# Substitutions in a minibinder against mosquito odorant-binding protein 56e

The binder covers a mostly helical surface of odorant-binding protein 56e from mosquitoes (Culicidae), where methionines and other nonpolar side chains lie among glutamines and acidic residues. All structures and binding changes here come from computational modelling of the interface, and none is measured.

Target sequence: MNRLQVALFLTVFVLAHVQADEASDKEQAKEQAKQMLRSMTQKCKEAEGASDDDVEAMIDDVMPESQVQKCFHSCVQQQFGVSDGQKFLQQGFLEIMMMAVGNDEQQQGHAKEVAEECDGVANEDRCQLAVDIMTCVKQGMEKRGMKVDR

Starting binder, 93 residues: DLKEEIEELLDELEELYEEYESNSDETVVKFLTKVRKKIRKYAKKHPDDFAAEFKAEMKKRKLPKELRDILNFLVFFESFSDLFFDELEEQLQ

The predicted pose of the binder on its target:
């Protein structure tokens, strides 16, 4: 291998690493977030009789339709502190949202407004409660033009 | 030295995880808040080197799978805080 071939190889290698880092970091962060959610929801999956497909649907933000899916979402909401199984818990919701929006003060204000609007959401059916919470929060975010795309 | 600080951090994180696992009243969000605060404390001291060295020390240590998955995500999140500002600005354009 002569010096020209070595120089060309090093140049391509450097360019590939620079161009790949930003895209790779975003994809890796998204994949690690999904893996964390899979690990943290395993107890709820087992407790509610959910399938692997039900877990993936939740991660992909698909609204639950079956009773098992609704109950799985309810278990997860309780695990994360968003619900106590009877009503929406504003403080737990805000703690999650503040991790997602970071230092963006406008989005922090929007998250607080959504939390206040959904305060009082309750249902005796804990599985339907999960749907009621999701519906209220999604409508509140949509009204404010919020995107929670991670 | 950074390696010794990270070993101490990992010891503290395993203790937090054991407390979380033994306390049925602790929510995931309270646990994650504690973990994030500890990671942030050490990460701010070594902004350029922390993420790479933390990942290296995690590979050497036998961690519960759930904790490993949490830490892999949280380290990326804390290391990307400055990059997230750039991403947010692009989305606002």

At the start, helix 2 of the binder sets Val28, Val29, Leu32 and Arg36 against a patch formed by target Met40, Gln79, Phe80, Glu95, Ile96 and Met99. Helix 4 lays binder Glu66, Asp69, Ile70, Phe73, Phe76 and Phe80 along the target from Met40 back to Asp25. In helix 1, binder Glu21 forms a salt bridge with target Lys43.

## F80K and F85Y

Benchmarked against the starting design, the variant with F80K and F85Y ranks higher for predicted binding. Both positions are in helix 4. Binder Lys80 lies against target Asp25, as the phenylalanine did, and Tyr85 grazes target Val101 and Gly102, where Phe85 had no steady contact.

A positive side chain plausibly suits an aspartate better than an aromatic ring does. However, the substitutions arrive together and the pose shifts, so neither can take the credit alone. Both are carried forward in the running best.

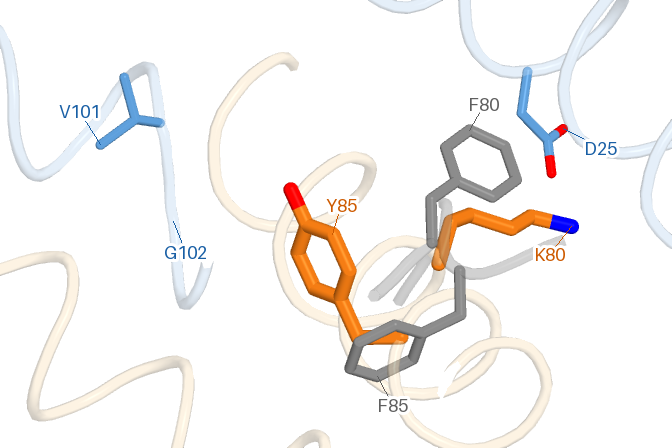
F80K and F85Y near target Asp25, Val101 and Gly102, with the old binder laid onto the new pose, old side chains in gray, new ones in orange and target residues in blue. Dashes in these pictures mark polar contacts in a single prediction; the text counts only contacts that most of the models share.

## E89I

With E89I in place, predicted binding stays about level. This helix 4 position makes no lasting contact with the target as either glutamate or isoleucine, so the new hydrophobic side chain appears to have nothing to bury against. Glu89 stays.

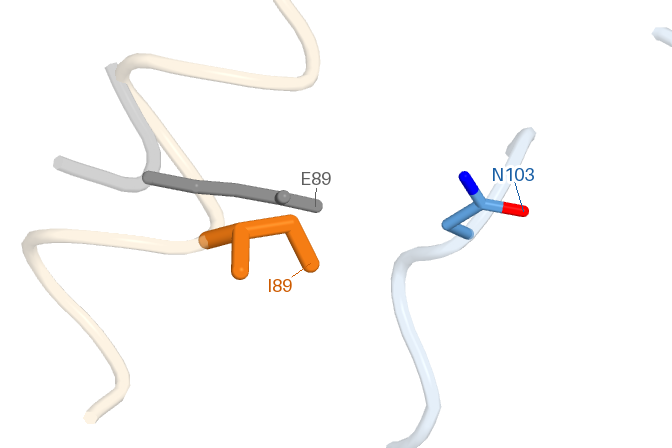
E89I, shown with target Asn103.

## E87D

The prediction is that E87D leaves binding essentially unchanged. Aspartate keeps the negative charge on a shorter side chain, and in this design neither residue engages the target steadily from helix 4. The running best keeps Glu87.

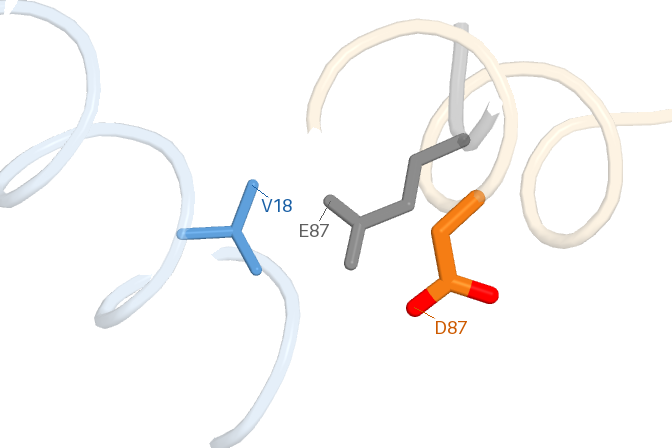
E87D, shown with target Val18.

## K65Y

For the K65Y variant, the modelled interface binds about as well as before. Binder Lys65, in helix 4, only brushes target Gln35 and Ser39, and tyrosine brushes Ser39 alone. The pose moves, but the ring finds no substantial packing, which suggests a peripheral position. The substitution is not kept.

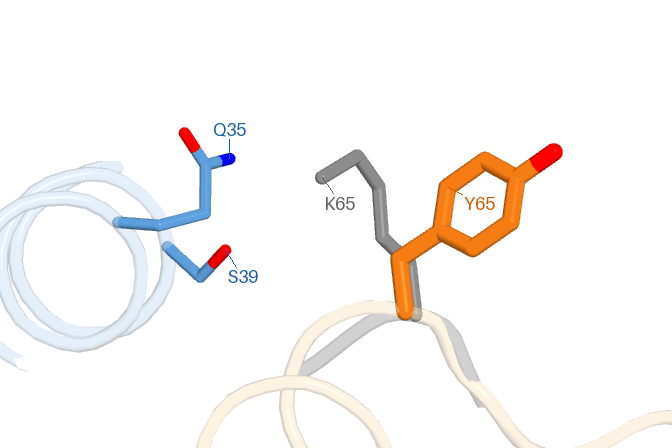
K65Y beside target Gln35 and Ser39.

## F76L

With F76L present, the binder's hold on the target is expected to tighten. In the running best, Phe76 of helix 4 rests on target Asp25, Gln28, Ala29 and Gln32. Leucine keeps only Gln28 and Ala29.

The residues it gives up are polar, so a compact aliphatic side chain may fit around the small alanine more comfortably than a broad ring. A wider spread of contacts need not mean a better fit. F76L joins the running best.

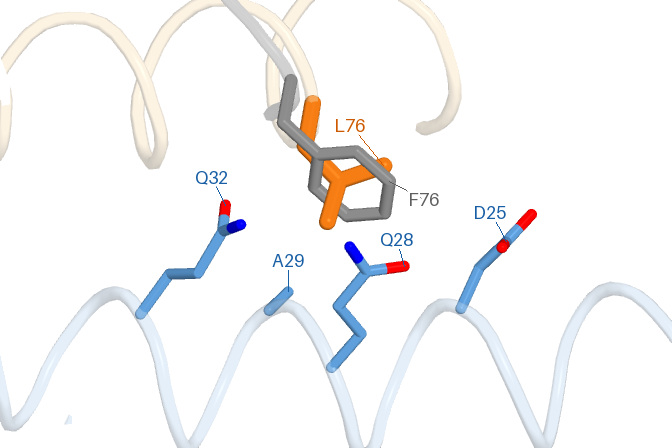
F76L against target Asp25, Gln28, Ala29 and Gln32.

## K65E and E66F

Against the running best, the variant with K65E and E66F ranks far lower for predicted binding. No reliable pose emerges, so the new contacts are unknown. Beforehand, Lys65 skims target Gln35 and Ser39, while its helix 4 neighbor Glu66 sits against target Ser39 and Met40.

The firmer contact at 66 and the earlier tolerance of tyrosine at 65 cast suspicion on the bulky phenylalanine, but the charge reversal at 65 could also matter. Neither is carried forward.

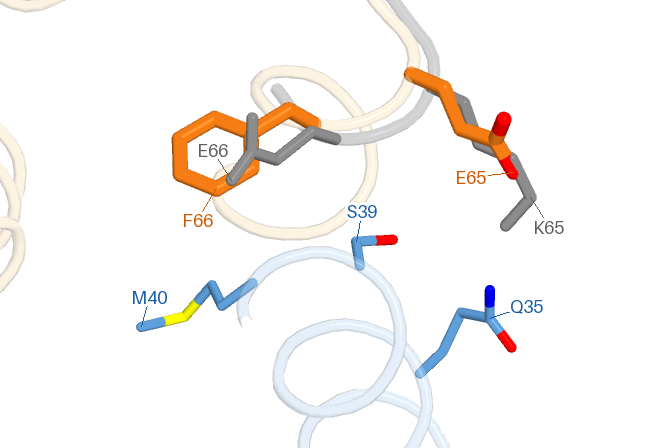
K65E and E66F, shown with target Gln35, Ser39 and Met40.

## F77E

With F77E in place, predicted binding falls. Binder Phe77, in helix 4, has no steady target contact, whereas glutamate just reaches target His17 in a shifted pose. These contacts do not explain the loss, though the ring may help support the binder's own fold. Phe77 is retained.

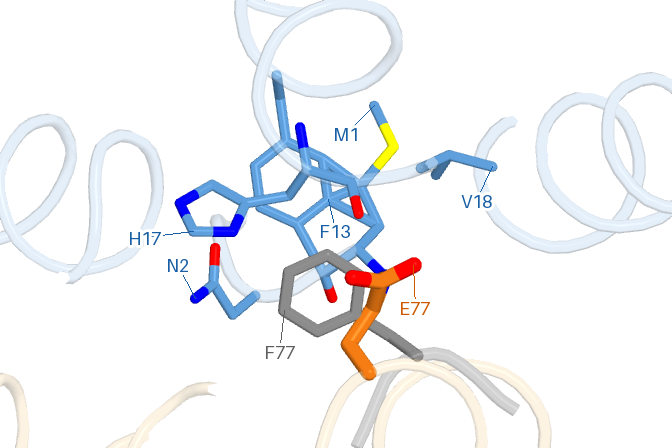
F77E, shown with target Phe13, His17 and Val18.

## E87D on the Leu76 background

The prediction this time is that E87D weakens binding. Binder Glu87 still has no steady partner, while Asp87 forms a salt bridge with target Lys26. That pairing looks favorable and does not account for the decline.

The same substitution was neutral before F76L, so its effect may depend on the surrounding design. Glu87 remains.

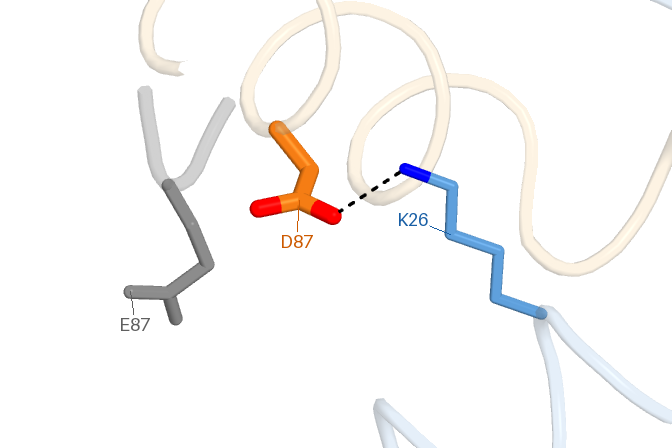
E87D near target Lys26, with the old binder laid onto the new pose.

## T33H

For the T33H variant, the interface is predicted to bind worse. Binder Thr33, in helix 2, lightly touches target Met99, and histidine trades this for an equally faint contact with target Glu95. The larger ring may be awkward at this edge, although such light contacts offer little explanation. Thr33 stays.

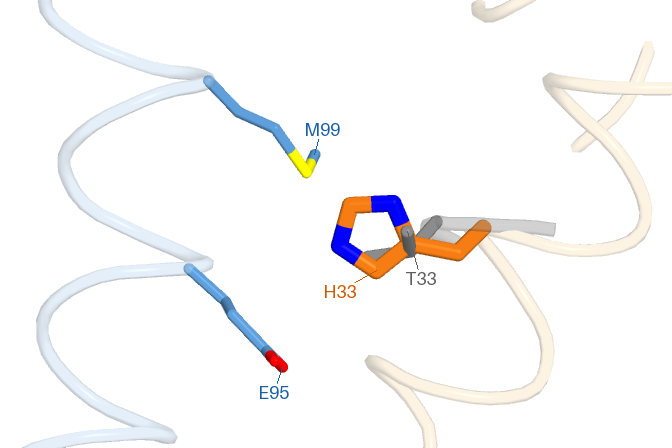
T33H near target Glu95 and Met99.

## T27V and I70L

With T27V and I70L present, the binder's hold is expected to loosen sharply. The variant cannot be placed on the target with confidence. In the running best, loop residue Thr27 lies on target Phe80 and Gly81, and Ile70 of helix 4 nestles against target Met36 and Met40.

Both substitutions look conservative, yet valine removes a hydroxyl and leucine moves a branch point. Either could upset a close fit, and their effects cannot be separated. Both are discarded.

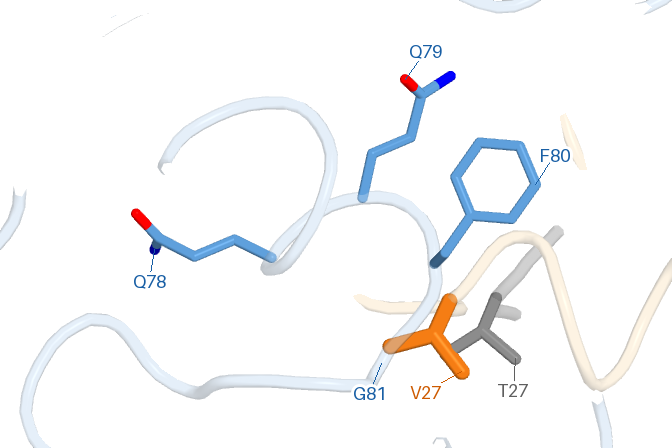
T27V, shown with target Gln78, Gln79, Phe80 and Gly81.

## V28A

Benchmarked against the running best, the V28A variant ranks far higher for predicted binding. Binder Val28, in helix 2, contacts target Met40, Gln79 and Phe80, and its backbone hydrogen-bonds to the backbone of Gln79. Alanine gives up Met40 but preserves the hydrogen bond and the packing on Gln79 and Phe80.

A likely reading is that valine crowds this spot and a methyl group lets the helix seat better. The gain comes even though binder Glu87 now lies near the like charge of target Glu22. V28A is carried forward.

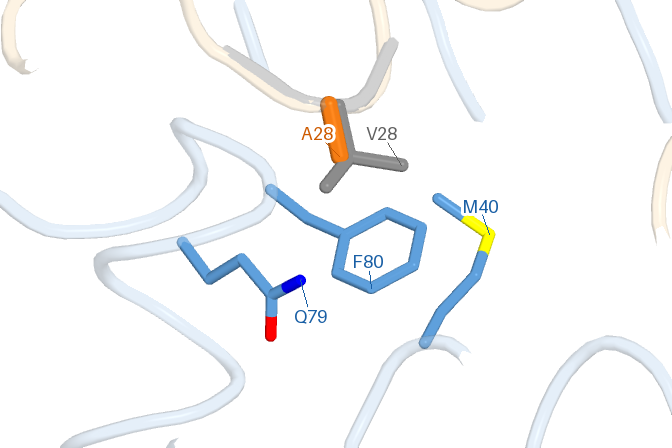
V28A against target Met40, Gln79 and Phe80.

## Y20L and K80Q

With Y20L and K80Q in place, predicted binding falls steeply. Binder Tyr20, in helix 1, grazes target Met40 and Gln79, and leucine loses that touch. Binder Lys80 by now forms a salt bridge with target Asp25 as well as lying against it, whereas neutral glutamine scarcely reaches it. Binder Thr27 also loses its packing on target Phe80.

Losing the charge pair is a plausible cause, but weakened contacts at the other end of the site could contribute too. Neither substitution is kept.

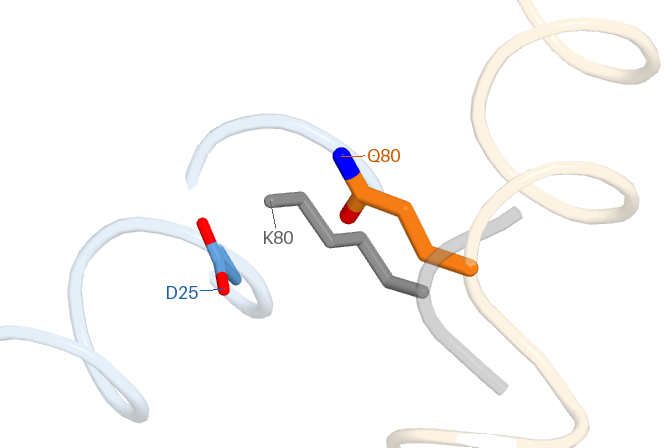
K80Q beside target Asp25.

## R36W

The prediction is that R36W weakens binding. In the running best, Arg36 of helix 2 makes only glancing contact with target Met99, and tryptophan does no more despite its large nonpolar face.

The like-charge approach of binder Glu87 to target Glu22 disappears without any net benefit. The contacts leave this loss unexplained, and Arg36 stays.

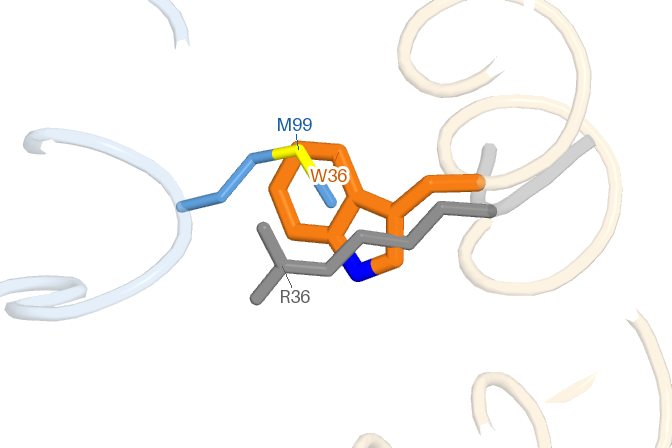
R36W near target Met99.

## A28G and E87P

For the variant with A28G and E87P, the modelled interface binds worse. Binder Gly28 keeps the backbone hydrogen bond to target Gln79 but loses alanine's packing on Gln79 and Phe80. Pro87 has no steady contact, removing the like-charge approach to target Glu22. The pose shifts, and binder Tyr20 gains a hydrogen bond to target Gln79.

Glycine may be too small here, and both glycine and proline tend to destabilize helices, so either could be responsible. Neither is adopted.

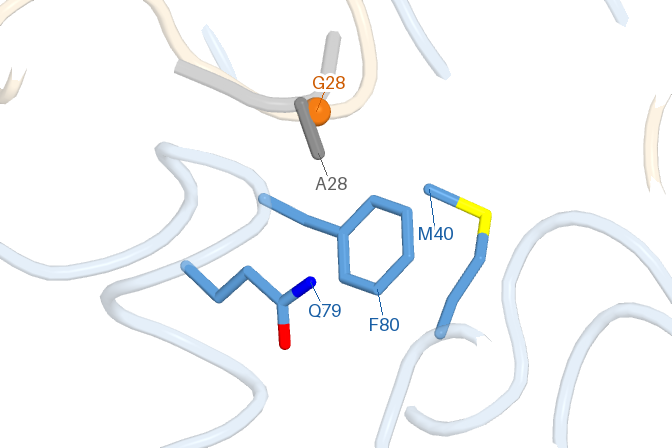
A28G, shown with target Met40, Gln79 and Phe80.

## F73K

With F73K present, the binder's hold is expected to loosen greatly. Binder Phe73 sits in the middle of helix 4's contact face, against target Gln32, Ala33 and Met36, and the lysine variant yields no trustworthy pose. A flexible, charged side chain probably cannot replace a ring on this largely nonpolar patch. Phe73 is retained.

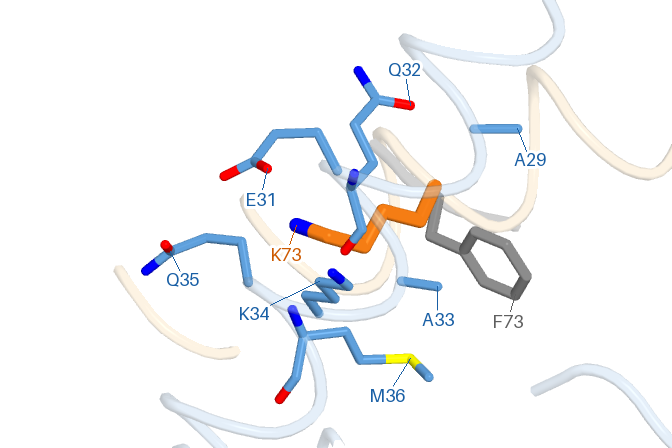
F73K near target Gln32, Ala33 and Met36, with the variant laid onto the earlier design's pose.

## The final design

The best design overall carries V28A, F76L, F80K and F85Y. It ranks far above the start for predicted binding, and its interface is modelled with confidence.

Final sequence: DLKEEIEELLDELEELYEEYESNSDETAVKFLTKVRKKIRKYAKKHPDDFAAEFKAEMKKRKLPKELRDILNFLVLFESKSDLFYDELEEQLQ

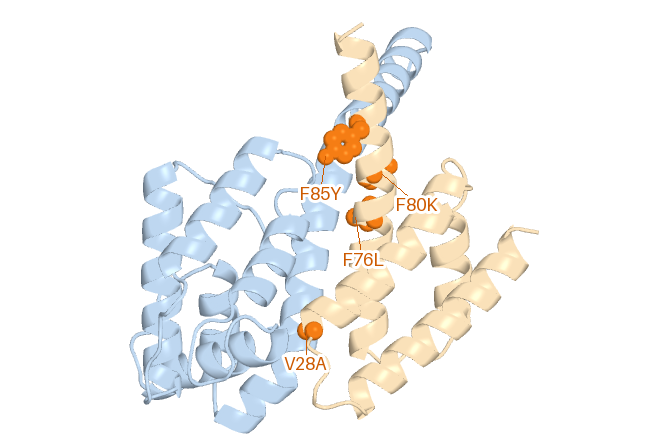
The whole final complex, with the target in pale blue, the binder in pale orange and side chains that differ from the start as orange spheres.

## What this target wants from a binder

Around helix 2, the predictions favor a small side chain at binder position 28. Alanine fares best of those tried, packing on target Gln79 and Phe80 while its backbone bonds to Gln79. Beside it, binder Thr27 covers target Phe80 and Gly81. Binder Val29 meets target Glu95 and Ile96, and binder Leu32 meets target Met40, though neither is varied.

Along helix 4, the predictions favor Phe73 over target Ala33 and Met36, the compact Leu76 over target Gln28 and Ala29, and a positive Lys80 facing target Asp25. Binder Ile70, on target Met36 and Met40, and binder Glu66, on target Ser39 and Met40, also look worth keeping, though the evidence at 27, 66, 70 and 80 comes from paired substitutions. Binder Asp69, left unvaried, hydrogen-bonds to target Ser39.

The predictions argue against lysine at binder position 73, glutamate at 77, and large rings at 33 or 36. They show no reward for tyrosine at 65, isoleucine at 89 or a salt bridge from aspartate at 87. Overall, they favor side chains sized to fit the central contacts over extra bulk at the rim.